The starting design is a 79-residue helical minibinder that lays its second helix across a sheet and neighbouring loops of the target, a DUF3558 domain-containing protein from Mycobacteriaceae. Nothing here was measured; structures and outcomes alike are computed.

Target: MTNVKHLVLVMVAGCAVASCQSHAGTASGQQGGSAGAAPSERATAKPIDACSMLSPQDISGLLGVTVQGTSTGKDPQMGDCSWENPATMESISLQISNPGTARNNTLPPPEAGFPDPSKPGPDGMRLLGGGQVEFAAGNRVNTVQVAVLKLSSDQANSAAIDLARKISPQVPT

Starting binder: NRFERRRERILRKAKRPSKRIYMMVRNMLINVIKKYGEGGSEDAEEILDKVEDLVEEAEKENLSDEEFQRKLRYIQALL

Predicted complex (target, then binder):
Amino acid sequence: MTNVKHLVLVMVAGCAVASCQSHAGTASGQQGGSAGAAPSERATAKPIDACSMLSPQDISGLLGVTVQGTSTGKDPQMGDCSWENPATMESISLQISNPGTARNNTLPPPEAGFPDPSKPGPDGMRLLGGGQVEFAAGNRVNTVQVAVLKLSSDQANSAAIDLARKISPQVPT
Amino acid sequence: NRFERRRERILRKAKRPSKRIYMMVRNMLINVIKKYGEGGSEDAEEILDKVEDLVEEAEKENLSDEEFQRKLRYIQALL
Repeated sequence: MTNVKHLVLVMVAGCAVASCQSHAGTASGQQGGSAGAAPSERATAKPIDACSMLSPQDISGLLGVTVQGTSTGKDPQMGDCSWENPATMESISLQISNPGTARNNTLPPPEAGFPDPSKPGPDGMRLLGGGQVEFAAGNRVNTVQVAVLKLSSDQANSAAIDLARKISPQVPT
Repeated sequence: NRFERRRERILRKAKRPSKRIYMMVRNMLINVIKKYGEGGSEDAEEILDKVEDLVEEAEKENLSDEEFQRKLRYIQALL
């Protein structure tokens, strides 16, 4: 009846206890002389710099203006960038999703429960319409969209495919 | 133009949930303009109704970016 805000208090307490429990299970192994020399096999994931994956020329060739990309950068395992024309609604958008979302570098099936608007593209890509292309790279689902009024649907799709090809080798696993 | 003002209102609402949602809505509105023109139509207004409802749902229900994207694809399929 009252507030679900009780969950906040539980989260704080659980965090500390869970950490201690995990370490206690392996205390003997942790102290074994490897403290100073062991590189972490799970080195901290490098932040994804999605804005570096396309050149200024790639952007200006499509938008007709030079703009810097901006990223919201909220999740370190993901990447995003948007290049926005300040005078119009036009833009280019790039999203790099979580690791492992495209097993074996293969796009998962489209979402159930709705007609699939996608068409097959080259290299196993999906053309979602509106200049939006979904592609597997780095075992992740990634999306690039070219929203430029002057481009026909076919031209926007072709431009997005070309960008996806440039982005793909840069997407980390 | 009433259609243009409607699009601007939807974009202002879309700024509140997240930047990514804002960009998805902005891109969707480009596609509406490509299909129906800047002056709009009854069909375009119906699409804008659905987009605006989804934007309001995203704020009210605190939809994730991924959940918003999934729902927006249903609207895209109507174009």

From helix 2, Arg26 forms a salt bridge with target Glu84 and hydrogen-bonds to the target backbone at Asn85, Thr88 and Met89. Binder Asn27 hydrogen-bonds to the sheet, while Leu11, Leu29, Ile30 and Ile33 cover a hydrophobic patch at target Met89 and Leu149. Helix 4 reaches target Phe114, Pro117 and Glu134.

## Trial 1: Y22R, N31Q

In helix 2, Tyr22 grazes target Glu84 and Asn31 rests on target Gly130. Together the mutations probably impair predicted binding. Gln31 keeps its predecessor's contact and Arg22 pairs with Glu84, but the pose shifts and binder Lys19 loses its own bridge, suggesting that one ion pair merely replaces another.

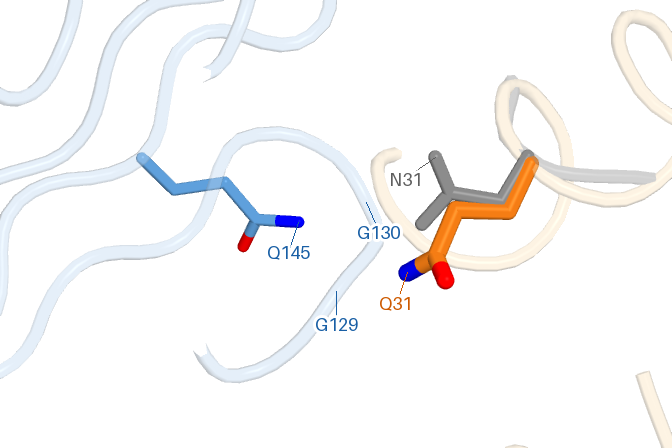
N31Q near target Gly130 and Gln145, with the old binder superposed on the new pose, the old side chain gray, the new orange and target residues blue. Here and below, any dashes link polar atoms that lie close in one sampled model; some don't hold up in repeat predictions, and the text doesn't count them.

## Trial 2: K19N, Y74V

Binder Lys19 touches target Thr72 and bridges to Glu84; Tyr74, in helix 4, leans on target Phe114. The variant is predicted to roughly keep its affinity and is not adopted. Asn19 hydrogen-bonds to Thr72, Val74 meets target Pro115, and helix 4 gains polar contacts, which may offset the lost bridge.

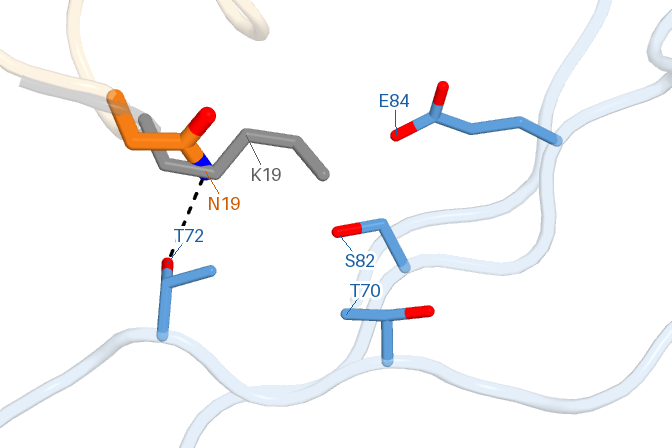
K19N beside target Thr72, Ser82 and Glu84.

## Trial 3: R26E, I30Q, K34E, Q76L

Binder Arg26 holds target Glu84, Ile30 covers the hydrophobic patch, Lys34 bonds to the target backbone at Val148 and Leu151, and Gln76 skims the target's Gly129 loop. Carrying these mutations, the binder is predicted to bind far worse than the incumbent, still the starting design. No reliable pose emerges. Like charges meeting at Glu84 and an amide on the patch are plausible causes.

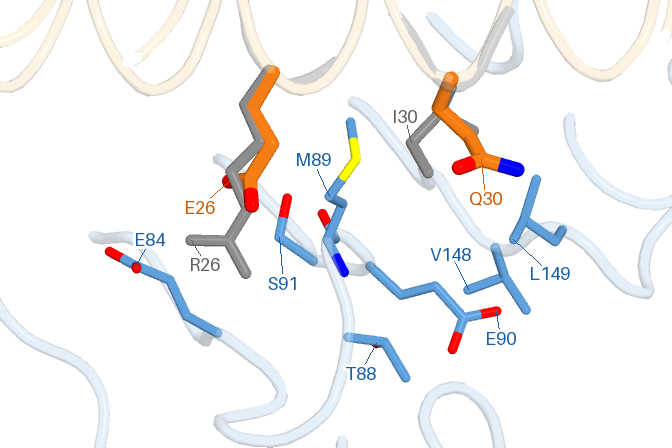
R26E and I30Q superposed on the earlier pose, near target Glu84, Met89 and Leu149.

## Trial 4: R7M, I30V, N31Q, E38K

Binder Arg7 and Glu38 have no lasting contacts; Ile30 touches target Met89, Glu90, Ala147 and Leu149, and Asn31 target Gly130. Next to the incumbent, this variant is predicted to bind better, and it takes over.

Met7 brushes Met89 from helix 1, Val30 gives up only Glu90, Gln31 stays on Gly130, and Lys38 remains free. Binder Arg70 gains a bridge to target Glu111, and Gln76 a bond to the target's Gly129 backbone. Both also appeared in trial 2 without benefit, so they are unlikely to be the whole explanation.

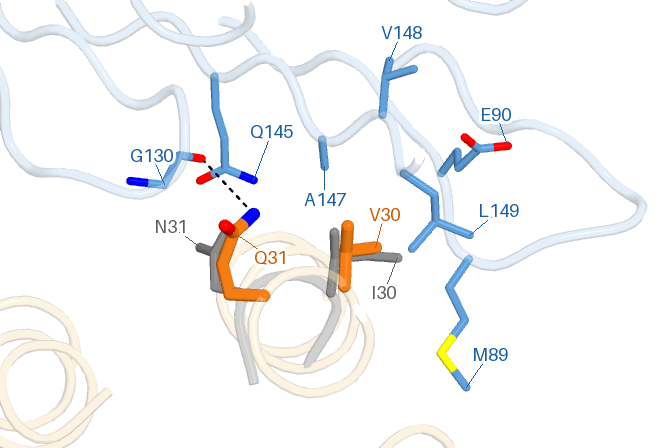
I30V and N31Q among target Met89, Gly130, Ala147 and Leu149.

## Trial 5: R20L, Y74H, Q76D

Binder Arg20 lies against target Gln95, Tyr74 covers target Phe114 and Pro115, and Gln76 bonds to the target backbone at Leu128 and Gly129. In the modelled complex, this change reduces affinity. Leu20 retains Gln95, but His74 keeps only Phe114 and Asp76 loses the backbone bonds, perhaps because aspartate is shorter and its side chain cannot donate them.

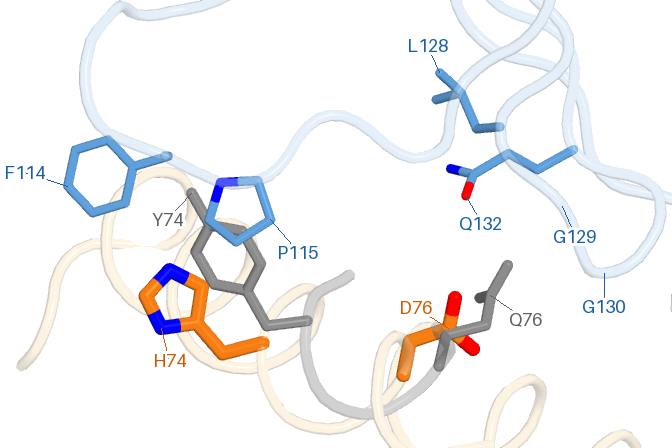
Y74H and Q76D near target Phe114, Pro115, Leu128 and Gly129.

## Trial 6: P17L, K19P, D43E

Of these binder residues, only Lys19 engages the target, at Thr72, Ser82 and Glu84. The set probably improves modelled binding and is carried forward. Pro19 keeps just Thr72, Leu17 and Glu43 make no contact, and binder Met7 settles onto target Met89. Proline often suits the beginning of a helix, so the gain may reflect a better turn into helix 2.

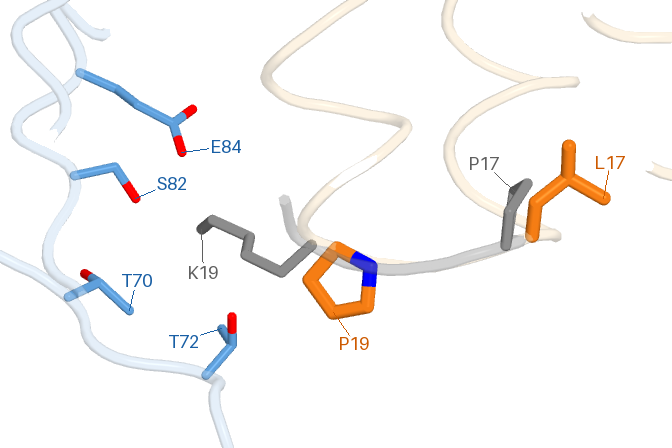
K19P and P17L with target Thr72, Ser82 and Glu84.

## Trial 7: N62G, D65L

Neither binder Asn62, in a loop, nor Asp65, in helix 4, steadily touches the target. The variant gains predicted affinity and becomes the incumbent. The replacements also stay off the interface, although binder Arg20 acquires a hydrogen bond to target Gln95. The contacts do not explain how these mutations act.

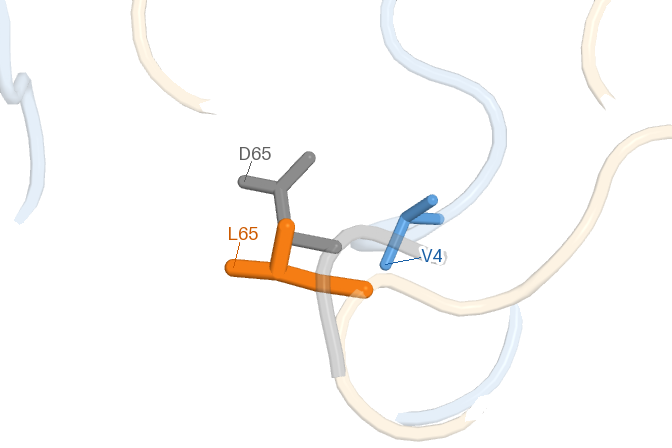
D65L with target Val4.

## Trial 8: L17H, R20Y

Binder Leu17 has no target partner, while Arg20, early in helix 2, bonds to target Gln95. With both mutations, the binder is expected to bind far worse than the incumbent. His17 stays free; Tyr20 spreads over target Met78, Asp80 and Gln95 without the hydrogen bond. Broader packing may be a poor substitute for arginine on this largely polar surface.

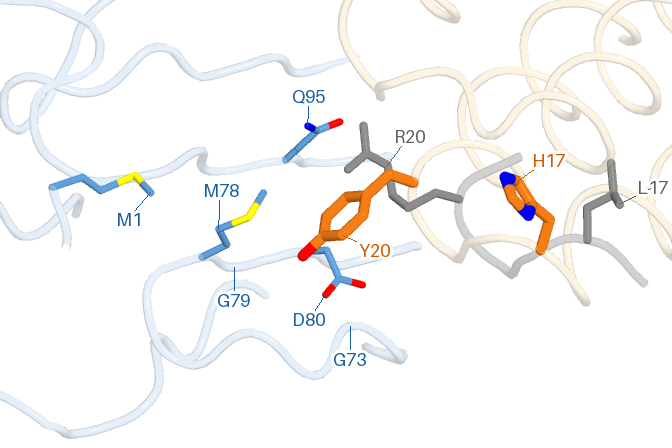
R20Y and L17H with target Met78, Asp80 and Gln95.

## Trial 9: L17V, M28F, Q31N, L65E

Binder Gln31 bonds to the backbone of target Gly130; Leu17, Met28 and Leu65 lack steady contacts. Beside the incumbent, the variant is predicted to bind worse. Asn31 preserves the bond and the others remain unengaged. Binder Met23 leaves target Ser82 while Arg73 gains target Leu128, an exchange that offers no clear explanation.

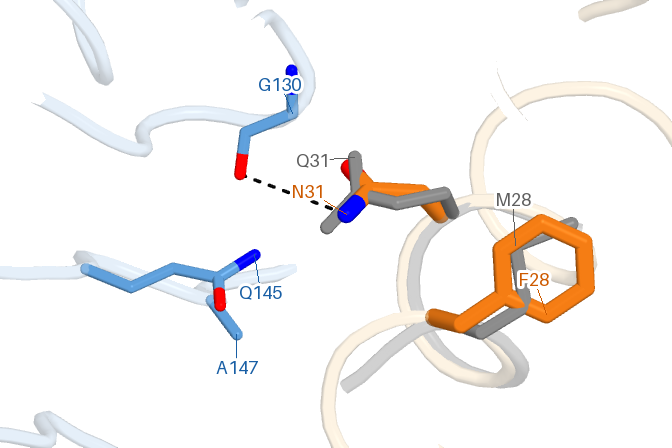
Q31N and M28F with target Gly130, Gln145 and Ala147.

## Trial 10: R20S, Y22R, R26Y, Q31Y

All lie in helix 2, where Arg20 bonds to target Gln95, Tyr22 grazes target Glu84, Arg26 grips Glu84 and the following loop, and Gln31 bonds to target Gly130. The computed effect is a large reduction in affinity. The binder cannot be placed with confidence. As in trial 3, losing Arg26 is a likely cause, though neither trial isolates it.

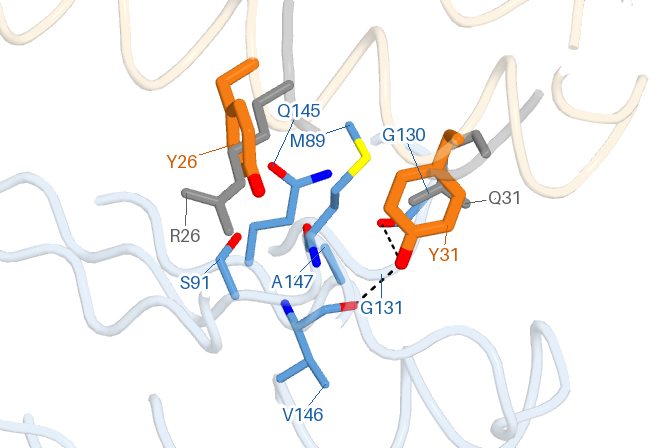
R26Y and Q31Y with target Met89, Ser91, Gly130 and Gln145.

## Trial 11: L17M, I33W, R70H

Binder Leu17 is free, Ile33 sits against target Met89 and Leu149, and Arg70 pairs with target Glu111 while touching Phe114. These mutations probably impair binding, and the predicted loss is severe. With no dependable pose, one can only suspect that tryptophan crowds the patch or that mostly neutral histidine forfeits the bridge.

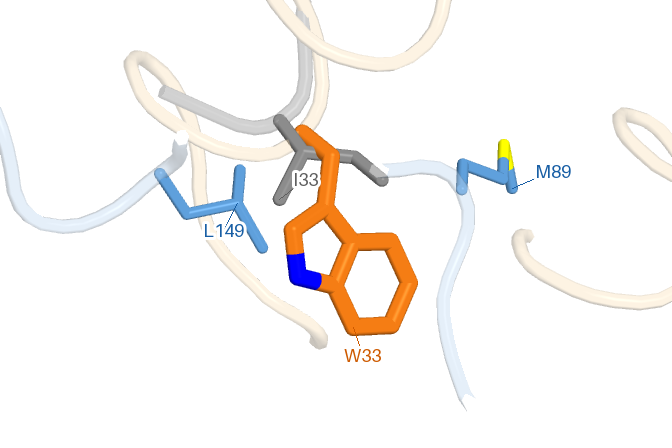
I33W superposed on the earlier pose, beside target Met89 and Leu149.

## Trial 12: R20L, M23L, S64L, Q76F

Binder Arg20 and Gln76 hydrogen-bond to target Gln95 and the Gly129 loop respectively, Met23 covers target Ser82 and Glu84, and Ser64 is free. The variant loses much of its predicted affinity. Leu20 and Phe76 touch those sites without hydrogen bonds, Leu23 keeps only Ser82, and Leu64 stays free. Covering polar groups without satisfying them may be the cost.

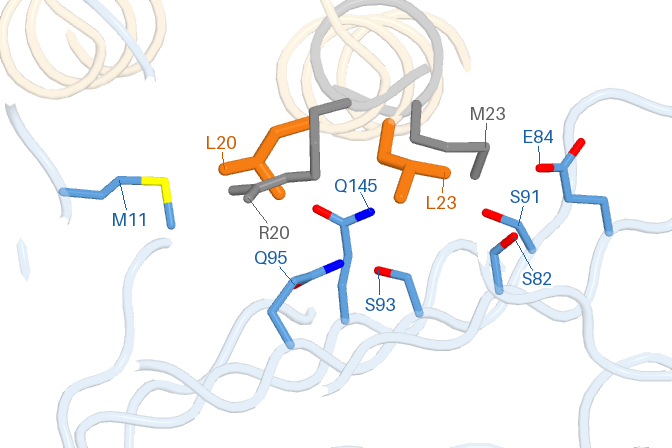
M23L and R20L over target Ser82, Glu84 and Gln95.

## Trial 13: L11F, N27H, L29P

Binder Leu11 and Leu29 touch target Met89, and Asn27 bonds to target Ser91, Ser93 and Gln145. So mutated, the binder is predicted to bind worse than the incumbent. Phe11 loses contact, His27 bonds only to the serines, and the pose shifts, taking binder Arg20 off target Gln95. Pro29 still reaches Met89, but a mid-helix proline probably strains helix 2.

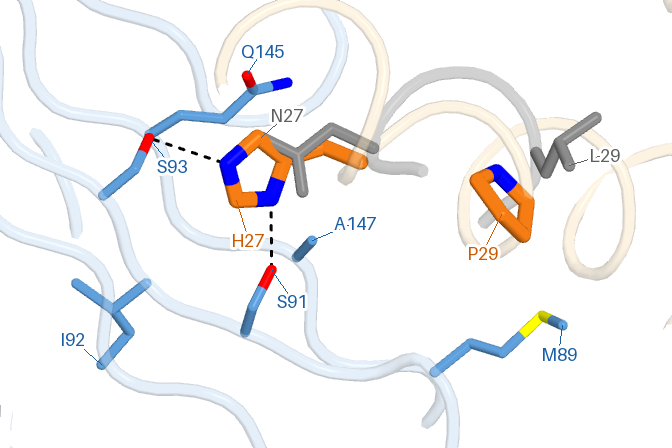
N27H and L29P near target Met89, Ser91, Ser93 and Gln145.

## Trial 14: Y22R, S41G, A44G

Binder Tyr22 brushes target Glu84; Ser41, in a loop, and Ala44, in helix 3, have no target partners. Next to the incumbent, the variant is predicted to bind about equally well and is not kept. Arg22 again bridges to Glu84, while binder Met23 trades target Ser82 and Glu84 for Ser93, possibly cancelling any benefit.

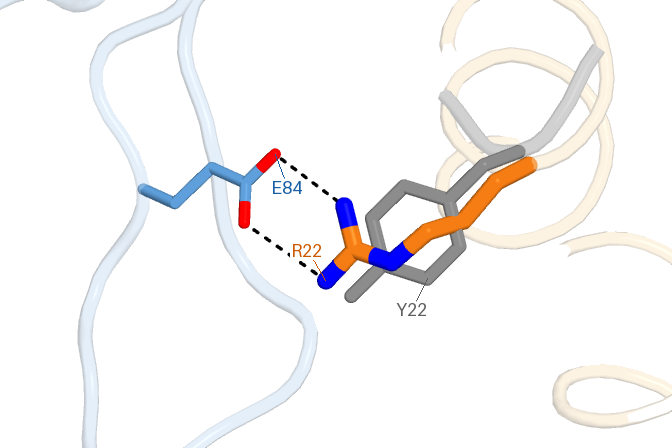
Y22R beside target Glu84.

## Trial 15: M7I, M23I, Q31N

Binder Met7 rests on target Met89, Met23 on target Ser82 and Glu84, and Gln31 bonds to target Gly130. In the modelled complex the change is roughly neutral, and the incumbent stays. Ile7 and Asn31 preserve their contacts, while Ile23 only skims the sheet. Binder Arg26 loses some backbone bonds but gains target Ser91, and binder Arg73 bridges to target Glu134, so losses and gains may balance.

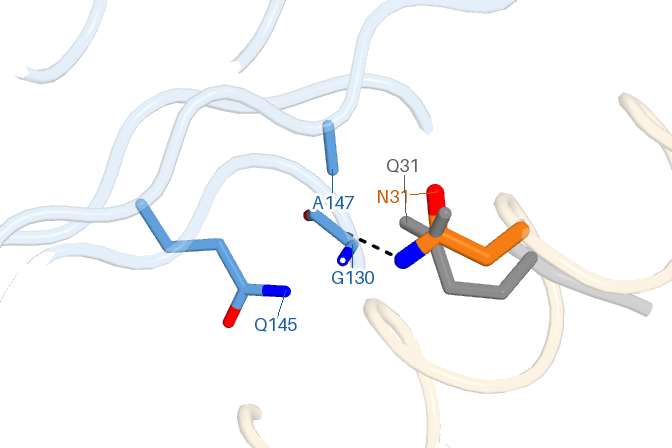
Q31N near target Gly130, Gln145 and Ala147.

## The resulting design

The best design comes from trial 7 and carries R7M, P17L, K19P, I30V, N31Q, E38K, D43E, N62G and D65L. It is predicted to bind far better than the start, with a confidently modelled interface.

Final binder: NRFERRMERILRKAKRLSPRIYMMVRNMLVQVIKKYGKGGSEEAEEILDKVEDLVEEAEKEGLSLEEFQRKLRYIQALL

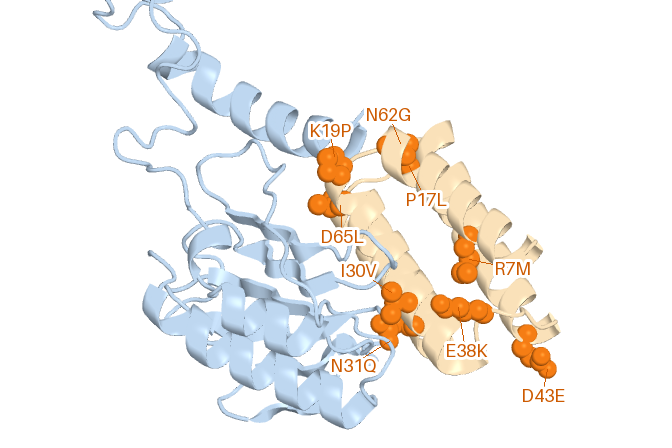
The final complex, with the target pale blue, the binder pale orange and side chains that differ from the start as orange spheres.

## What the target wants

The predictions favor a helix that satisfies the target's polar groups: Arg26 for target Glu84 and the adjoining backbone, Asn27 for target Ser91, Ser93 and Gln145, and Arg20 for target Gln95. Exposed target backbone is met by donors, namely Lys34, Gln76 and an amide at binder position 31, while Arg70 complements target Glu111. Moderately sized hydrophobic side chains at binder positions 7, 11, 29, 30 and 33 cover the target's Met89 and Leu149 patch. Positions off the interface can matter too.

The predictions disfavor variants that replace Arg20 or Arg26, remove the donor at 76, put polarity at 30 or bulk at 33, or place proline midway along helix 2. An extra arginine at 22 brings no evident gain. Because every mutation came with others, these preferences remain inferences.